# Nanobody design against a DUF982 domain-containing protein

The target is a DUF982 domain-containing protein from Rhizobiaceae.

Target sequence: MASVITILFSSRWRRSVNVGTDDLLSLQIRGPADAIRHMRENFRCKSGPTYWHAFELCHAAVRGELQTEFARAPFVAACAEDDAVARGG

Starting nanobody, numbered sequentially along the chain: EVQLVESGGGLVQTGDSLRLSCAASGSDGIIDVMAWFRQAPGKQRELVARVDTSGITDYADFAKVRFTISRDTAKQTVYLQMSSLRPEDTAVYYCAVRWRRKDYWGQGTQVTVSS

Structure prediction before any mutation:
């Protein structure tokens, strides 16, 4: 059987993840592709098991290897950990 | 620490166009949200438009038809193209950005639209 990797760039979570304060400058992450971009571009710390778990599951979701919704909670956990690192600034 | 420099404001006549620019420096990554706000004398500061890292834009109702926000990620610069300017658009226009959960504001650039 030939494997076809399907890229699901537009896949969305039922509820977006709001990163930071929910105000006029709020950042909404709508799905695993957005989450990957955010983790690559905007995290202060790109290491550790929480970060890599979220990163790997978001990638699997984009490839159609994991249900999209299953990547949301790992991403929320990664955001929370990165938020704790950022408090010193 | 992010620093912002606005430019492009000035005195123009009703019907004219202006392009505001705001260059951001000091970030070591792509800025989360870049936005324009404005404040007219005696009024509250209000959002004009915003754009995020995905390129998703959001506009205040008064701006939807006449104003366009865009960003140049390589230059970390946000623009506001304003068309069909009216006297009620007279205000100080502020660049604002959010980066790694902190907010940064420019000093503002005056736009004055005469009859």
């Amino acid at each position: 059987m030939a494997s076809v990797i399907t890229i699901l760039f537009s896949s969305r979570w039922r509820r977006s993840v709001n990163v930071g304060t929910d105000d006029l400058l709020s950042l909404q992450i709508r799905g695993p592709a957005d989450a990957i971009r955010h983790m690559r571009e905007n995290f202060r710390c790109k290491s550790g098991p929480t970060y890599w778990h979220a990163f790997e599951l978001c990638h699997a979701a984009v490839r159609g290897e994991l249900q999209t919704e299953f990547a949301r909670a790992p991403f929320v956990a990664a955001c929370a950990e990165d938020d704790a690192v950022a408090r010193g600034g | 620490e992010v620093q912002l420099v606005e430019s492009g404001g000035g005195l123009v006549q009703t019907g004219d166009s202006l392009r505001l620019s705001c260059a951001a420096s000091g970030s070591d990554g792509i800025i989360d949200v870049m936005a324009w706000f404005r404040q007219a004398p005696g009024k509250q500061r209000e959002l004009v438009a915003r754009v995020d890292t995905s390129g998703i834009t959001d506009y205040a109702d008064f701006a939807k038809v006449r104003f366009t926000i865009s960003r140049d990620t390589a230059k970390q610069t946000v623009y506001l193209q304003m068309s069909s300017l009216r006297p009620e658009d007279t205000a100080v226009y502020y660049c604002a950005v959010r980066w790694r959960r902190k907010d940064y504001w420019g000093q503002g650039t005056q736009v004055t639209v005469s009859s």

All structures and outcomes here are computed, with each verdict coming from a predicted interface rather than a laboratory measurement.

## CDR3, CDR1 and the target's loops

What happens when the binder's Arg98, in CDR3, is mutated to Met? The mutation is predicted to improve binding. Arginine forms a salt bridge with the target's Asp23, hydrogen bonds to the backbone of Thr21 and Leu25, and touches Leu25. Methionine gives up the polar bonds and lies against the target's Val19, Gly20, Leu25, Ser26 and Leu27. A flexible, nonpolar chain probably suits this largely hydrophobic patch better than a charge does. The Met98 design becomes the parent, the best design so far, on which further mutations are made.

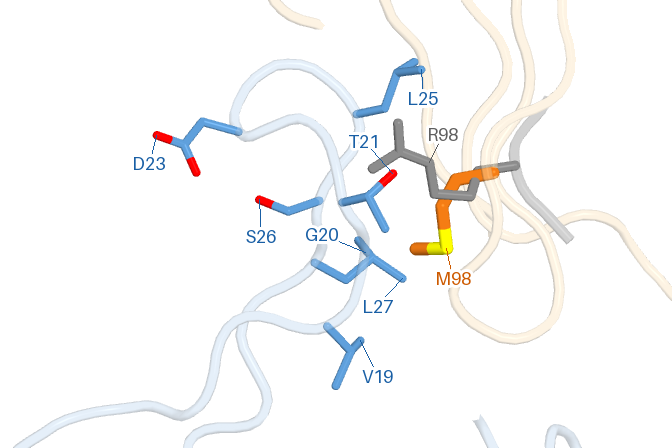
Arg98 to Met, with the old side chain gray, the new one orange, and target residues including Val19, Asp23, Leu25 and Leu27 blue. Only one of the repeated predictions is pictured each time, with dashes for its possible hydrogen bonds; a bond that most other predictions lack is treated as absent in the text.

How does Arg100 to His, further along the binder's CDR3, compare? It is inferior by the score, and the parent stays. Arginine touches the target's Asn42 and Arg44, and its backbone hydrogen bonds to Arg44. Histidine keeps both neighbors and adds the target's Phe43, but the hydrogen bond disappears, which may be part of the cost.

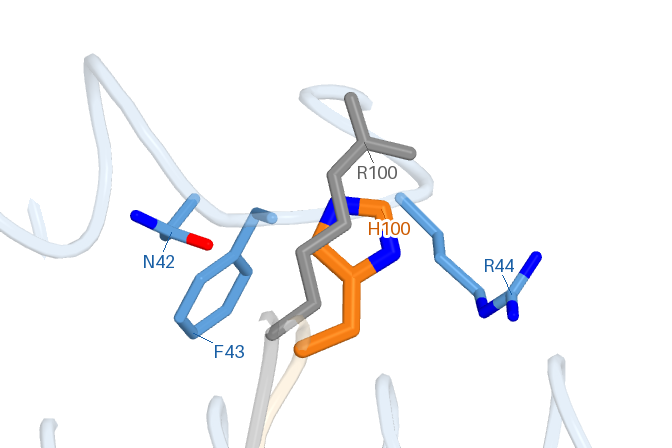
Arg100 to His, beside the target's Asn42, Phe43 and Arg44.

In the binder's CDR1, what comes of changing Asp32 to Ile? The calculation strongly disfavors it, so Asp32 remains. Aspartate rests against the target's Leu27 and hydrogen bonds to Asn42. Isoleucine cannot make that bond with its side chain, and the mutant has no reliably predicted placement on the target, so its contacts cannot be read.

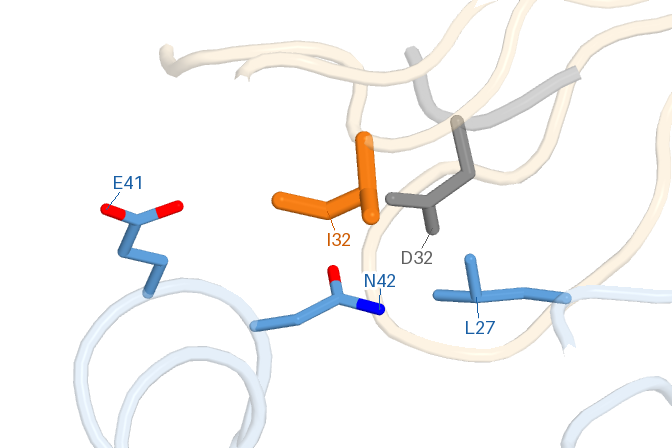
Asp32 to Ile, with the target's Leu27, Glu41 and Asn42.

Back in CDR3, what is the effect of the binder's Asp103 to Ser? The score is about the same, and the parent is kept. Aspartate hydrogen bonds to the target's Thr21 and the backbone of Asp22 and touches Leu25, but it also sits near Asp22's negative charge. Serine only touches Asp22. Relief from repulsion may offset the lost bonds.

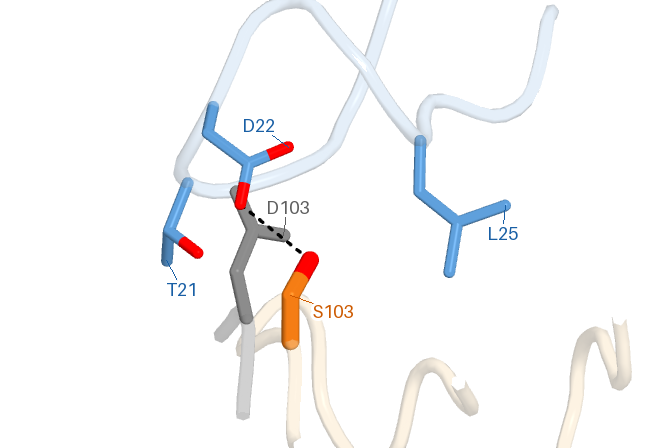
Asp103 to Ser, near the target's Thr21, Asp22 and Leu25.

## CDR3 and the target's Asp82 and Asp83

What does the next round, the binder's Arg101 to Tyr, do? The modelled interface deteriorates, and the mutation is dropped. Arginine forms salt bridges with the target's helical Asp82 and Asp83 and hydrogen bonds to His38 and the backbone of Asn42. It also lies against the target's Val19, Phe43 and Cys79, despite the like charge of Arg44 nearby. Tyrosine touches Val19, Asp83 and Ala86, but an uncharged ring apparently cannot replace that polar network.

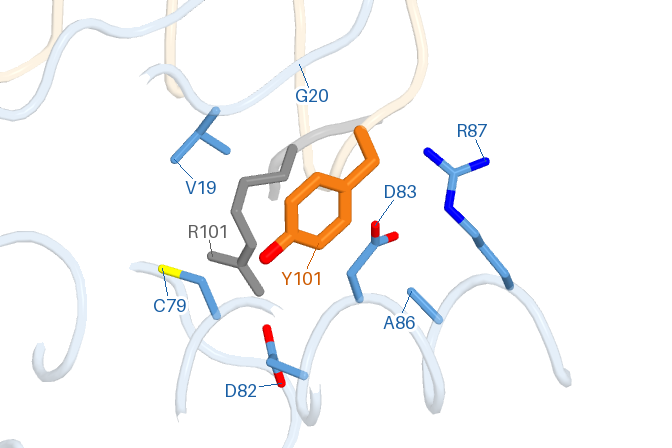
Arg101 to Tyr, with the target's Val19, Asp82, Asp83 and Ala86.

And with a small polar residue there, Arg101 to Ser? This is predicted to impair binding, and the parent stands. Serine hydrogen bonds to the target's Asp83, but it has neither the charge for salt bridges nor the length to span the site as arginine does. The binder's Asp103 also loses its hydrogen bonds to the target's Thr21 and Asp22.

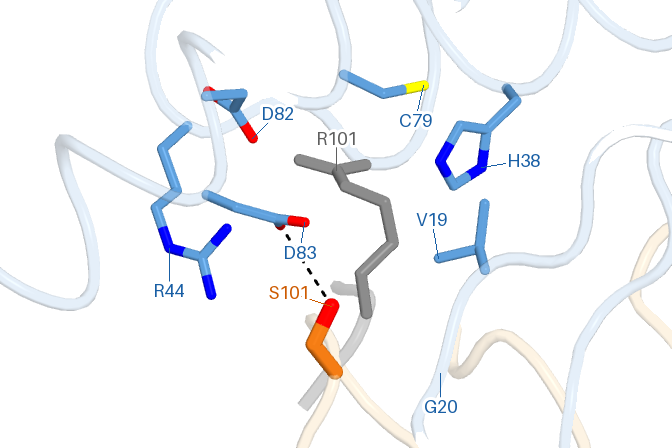
Arg101 to Ser, with the target's His38, Asp82 and Asp83.

How does a hydrophobic chain fare, with Arg101 to Leu? It is disfavored by the calculation, so the binder keeps Arg101. Leucine touches the target's Val19, His38 and Arg44 but offers nothing to the aspartates. The binder's Met98 also loses the target's Val19, Gly20 and Ser26, suggesting that these CDR3 positions support each other.

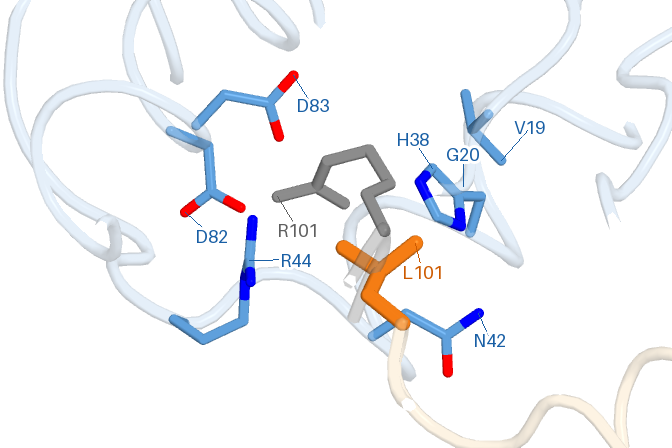
Arg101 to Leu, among the target's Val19, His38, Arg44, Asp82 and Asp83.

## Around the target's Asn42

Returning to the binder's CDR1, what does Asp32 to Leu bring? The result is far inferior by the score and is set aside. As with isoleucine, the model cannot place the binder with confidence. Leucine resembles aspartate in shape and might suit the target's Leu27, but its side chain cannot hydrogen bond to Asn42. Polarity therefore seems to matter here.

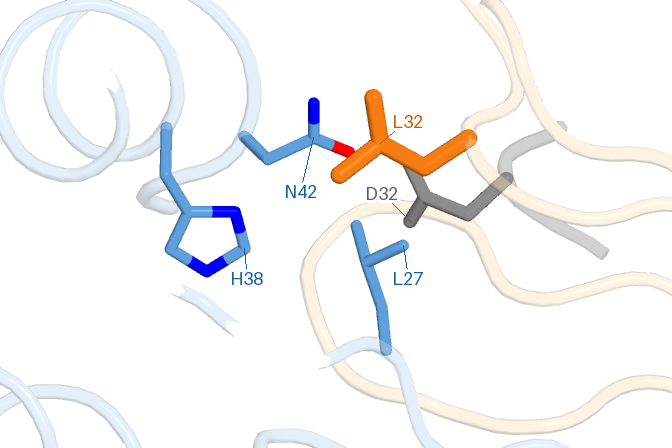
Asp32 to Leu, with the target's Leu27, His38 and Asn42.

What about lengthening the same side chain, Asp32 to Glu? The modelled interface improves greatly. Glutamate preserves the contact with the target's Leu27 and the hydrogen bond to Asn42, and now also nestles against His38 and Asn42. The backbone of the binder's Ile30 gains a hydrogen bond to the target's Asn42 as well. The extra methylene plausibly lets the acid reach its partner while filling more space. The parent now carries Glu32 and Met98.

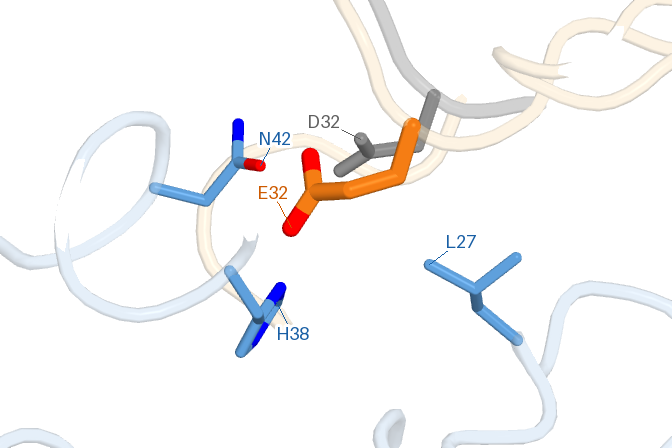
Asp32 to Glu, beside the target's Leu27, His38 and Asn42.

How does this parent respond to a bulky ring in CDR3, Arg100 to Trp? The mutation is predicted to impair binding severely and is not kept. Tryptophan still touches the target's Asn42 and Arg44, but the backbone hydrogen bond to Arg44 goes. The binder's Glu32 loses its bond to the target's Asn42, and the binder's Arg101 loses its bonds to His38 and Asn42. The large ring may unsettle this shared network.

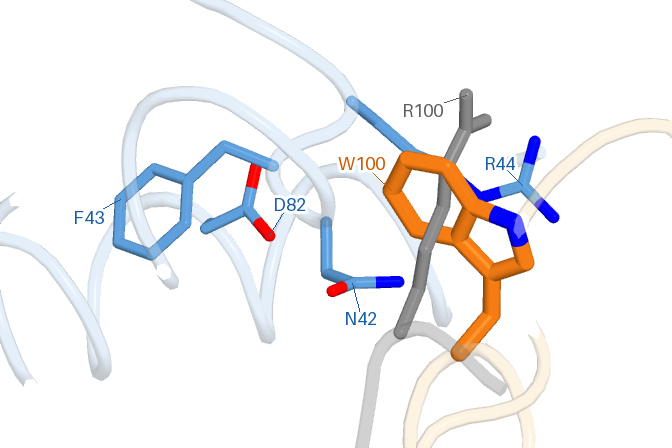
Arg100 to Trp, with the target's Asn42, Phe43, Arg44 and Asp82.

One position earlier in the binder, what follows from Trp99 to Lys? The calculation disfavors it heavily, leaving the parent unchanged. Tryptophan only grazes the target's Glu41, Asn42 and Arg44, and lysine just brushes Asn42. The binder's Ile30 loses its backbone hydrogen bond to Asn42, while Glu32 gains a bond to the target's His38. The direct contacts do not explain so large an effect; tryptophan may help hold the binder's loops in shape.

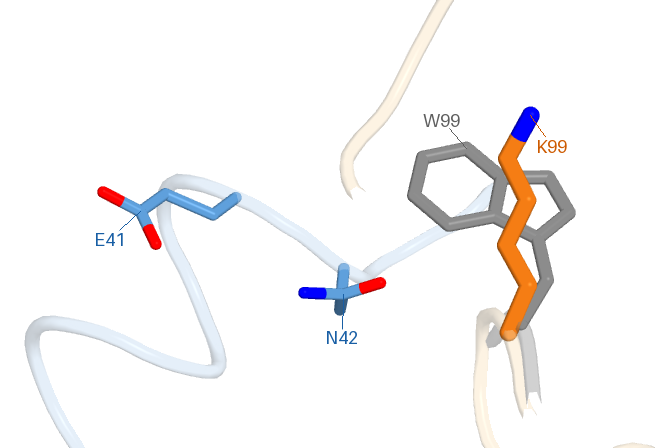
Trp99 to Lys, near the target's Glu41 and Asn42.

## Along the CDR3 loop

What if the binder's Asp103 is changed to Asn, removing the charge but keeping the shape? The modelled interface is essentially as good as before, and Asp103 stays. Asparagine escapes the repulsion from the target's Asp22, hydrogen bonds to Thr21, Asp22 and the backbone of Leu25, and touches Gly20. Elsewhere, the binder's Val33, Arg50 and Asp52 lose contacts with the target's Leu25, Leu24 and Leu27, respectively. Gains and losses may cancel.

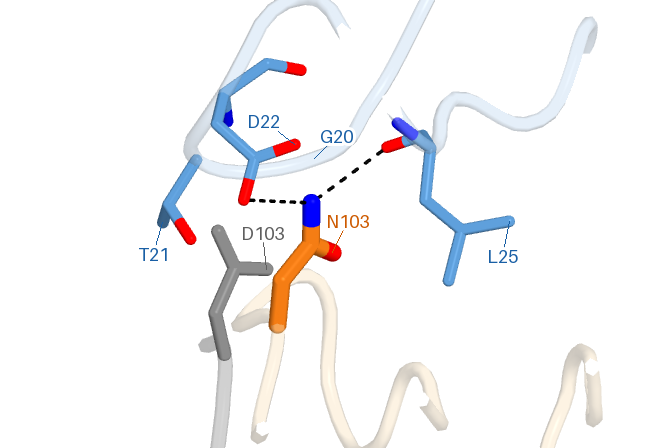
Asp103 to Asn, with the target's Gly20, Thr21, Asp22 and Leu25.

Where does the binder's Arg101 to Ile lead? The modelled interface deteriorates sharply, and the parent is retained. Isoleucine touches only the target's Asp83 and Arg87, with none of arginine's salt bridges or hydrogen bonds. The binder's Glu32 also loses its bond to the target's Asn42. All the replacements tried at position 101 lack both arginine's charge and its long, flexible chain, so either could matter.

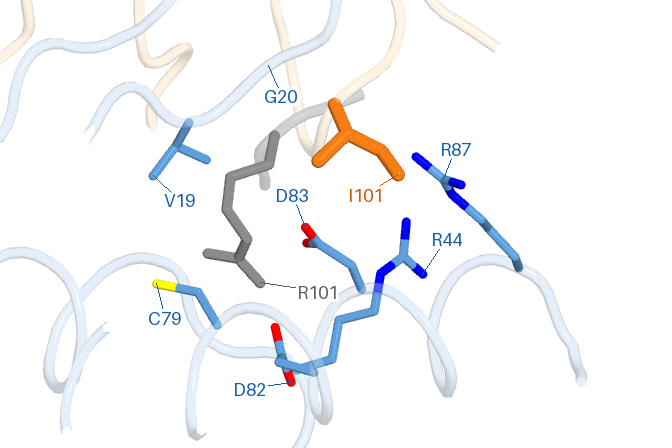
Arg101 to Ile, with the target's Asp82, Asp83 and Arg87.

How does the binder do with one aromatic residue swapped for another, Trp99 to Tyr? The mutant is inferior by the score and goes no further. Like lysine, tyrosine makes only a glancing contact with the target's Asn42. The binder's Glu32 shifts its hydrogen bond from the target's Asn42 to His38, and Met98 loses the target's Ser26. This fits an indirect, shaping role for tryptophan that a smaller ring does not fully supply.

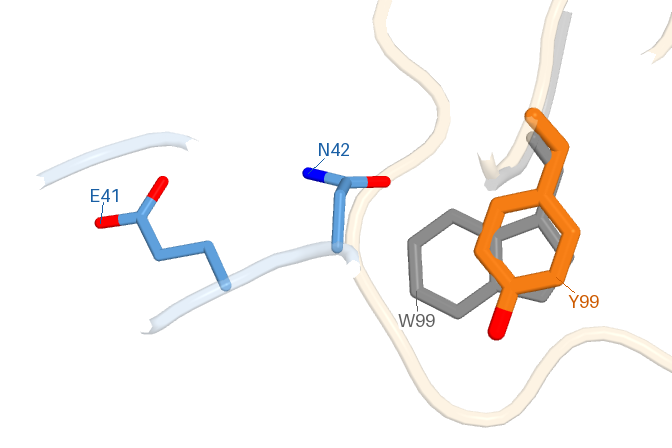
Trp99 to Tyr, near the target's Glu41 and Asn42.

What does the next round make of the binder's Arg100 to Phe? It is predicted to impair binding, so arginine stays. Phenylalanine behaves much as histidine does, lying against the target's Asn42, Phe43 and Arg44 without the backbone hydrogen bond to Arg44. Added contact with Phe43 again brings no net benefit.

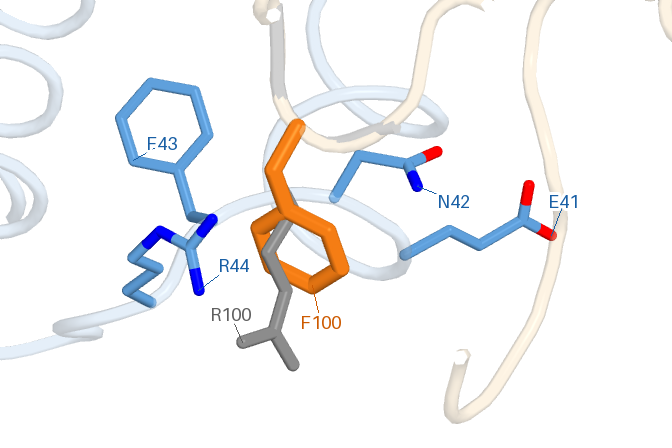
Arg100 to Phe, beside the target's Asn42, Phe43 and Arg44.

What happens with a short polar side chain at the binder's position 98, Met98 to Asn? This is strongly disfavored by the calculation, and Met98 is kept. Asparagine hydrogen bonds to the backbone of the target's Val19 and Leu25 but gives up methionine's close fit against Val19, Leu25, Ser26 and Leu27. The binder's Glu32 also loses its bond to the target's Asn42. As with the original arginine, polar bonds seem a poor trade for covering this patch.

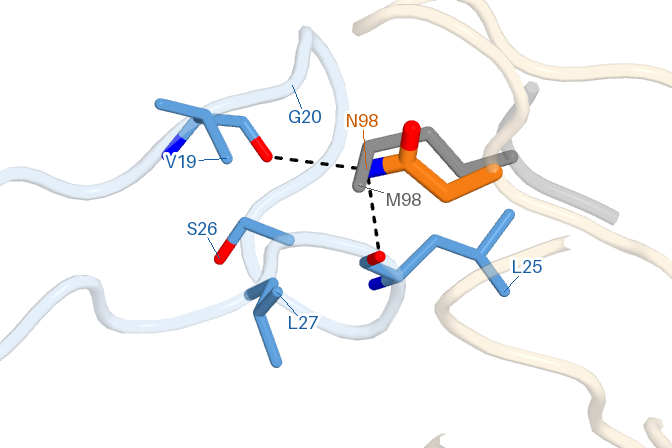
Met98 to Asn, with the target's Val19, Leu25, Ser26 and Leu27.

And how does a branched aliphatic residue do in the binder's Arg100 to Ile? The modelled interface deteriorates, and the parent carries on. Isoleucine keeps the contacts with the target's Asn42 and Arg44 and even the backbone hydrogen bond to Arg44. Losing that bond therefore cannot explain every result at position 100, and the contacts leave the preference for arginine unexplained.

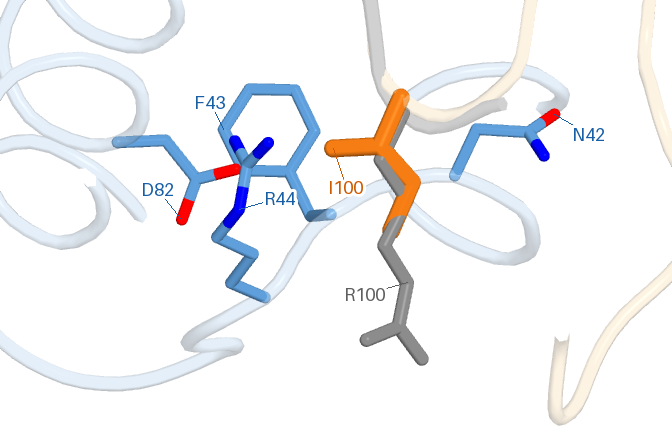
Arg100 to Ile, with the target's Asn42, Phe43, Arg44 and Asp82.

## CDR2, CDR3 and the target's Leu27

Over in the binder's CDR2, what is the effect of Ser54 to Phe? The mutant is superior by the score. In the parent, serine has no consistent contact with the target. Phenylalanine settles against the target's strand residues Leu27 and Ile29 and helix residues Asp34 and Arg37. The binder's neighboring Thr53 now touches the target's Leu27 and hydrogen bonds to Arg37. The ring probably fills unused space between strand and helix. Phe54 joins Glu32 and Met98 in the parent.

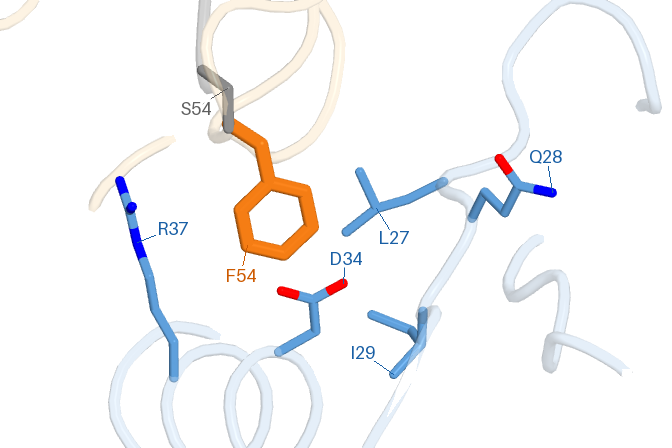
Ser54 to Phe, among the target's Leu27, Ile29, Asp34 and Arg37.

What of a shorter hydrophobic residue in the binder's CDR3, Met98 to Val? The calculation disfavors it, and methionine remains. Valine touches only the target's Leu25, losing Val19, Ser26 and Leu27. The binder's Arg100 also loses its backbone hydrogen bond to the target's Arg44. Position 98 appears to need reach as well as nonpolar character.

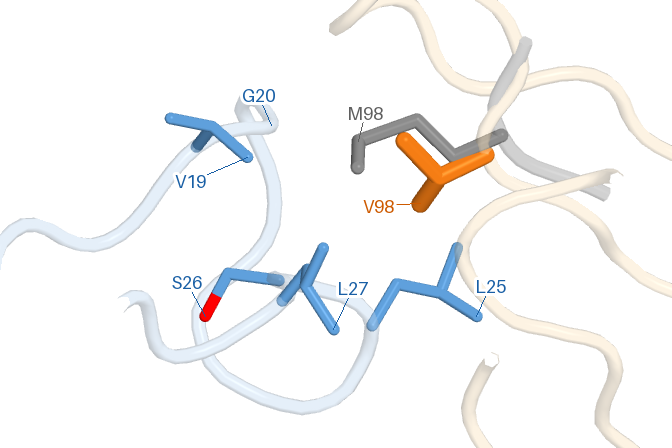
Met98 to Val, with the target's Val19, Leu25, Ser26 and Leu27.

## What the target wants from a binder

The best design combines Asp32 to Glu, Ser54 to Phe and Arg98 to Met. It is far superior to the starting nanobody by the score, and its interface is predicted with confidence.

Final sequence: EVQLVESGGGLVQTGDSLRLSCAASGSDGIIEVMAWFRQAPGKQRELVARVDTFGITDYADFAKVRFTISRDTAKQTVYLQMSSLRPEDTAVYYCAVMWRRKDYWGQGTQVTVSS

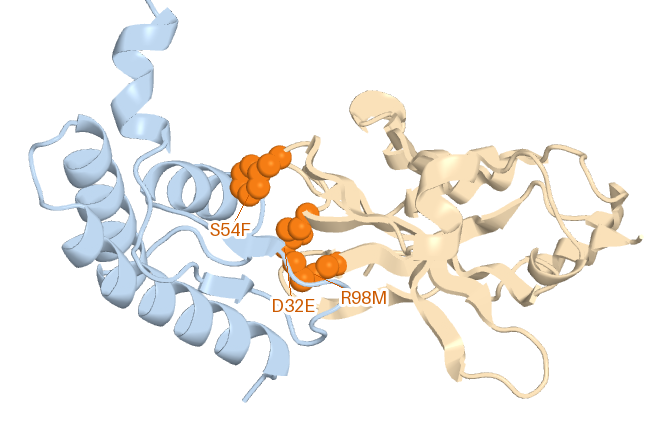
The whole final complex, with the target pale blue, the binder pale orange and the side chains that differ from the start as orange spheres.

The predictions favor nonpolar cover over the target's Val19, Leu25, Leu27 and Ile29. The binder supplies it with a long, flexible Met98 and an aromatic Phe54, while charged, polar or short replacements tried at position 98 do less well. The binder's Val33, Phe37, Leu47, Ala96 and Trp105 add hydrophobic contacts along the target's Leu24 to Leu27, and Arg50 hydrogen bonds to that stretch of backbone, though these positions are untested.

Around the target's His38, Asn42, Asp82 and Asp83, the predictions favor long, charged side chains: Glu at binder position 32 and Arg at 101. They also prefer Trp99 and Arg100 in the binder, for reasons the direct contacts do not settle. Binder position 103 is more forgiving, with Asp, Ser and Asn about equal. By these calculations, the things to avoid are aliphatic residues at binder position 32, uncharged ones at 101, rings or isoleucine at 100, and trading away Trp99 because it seems to touch so little.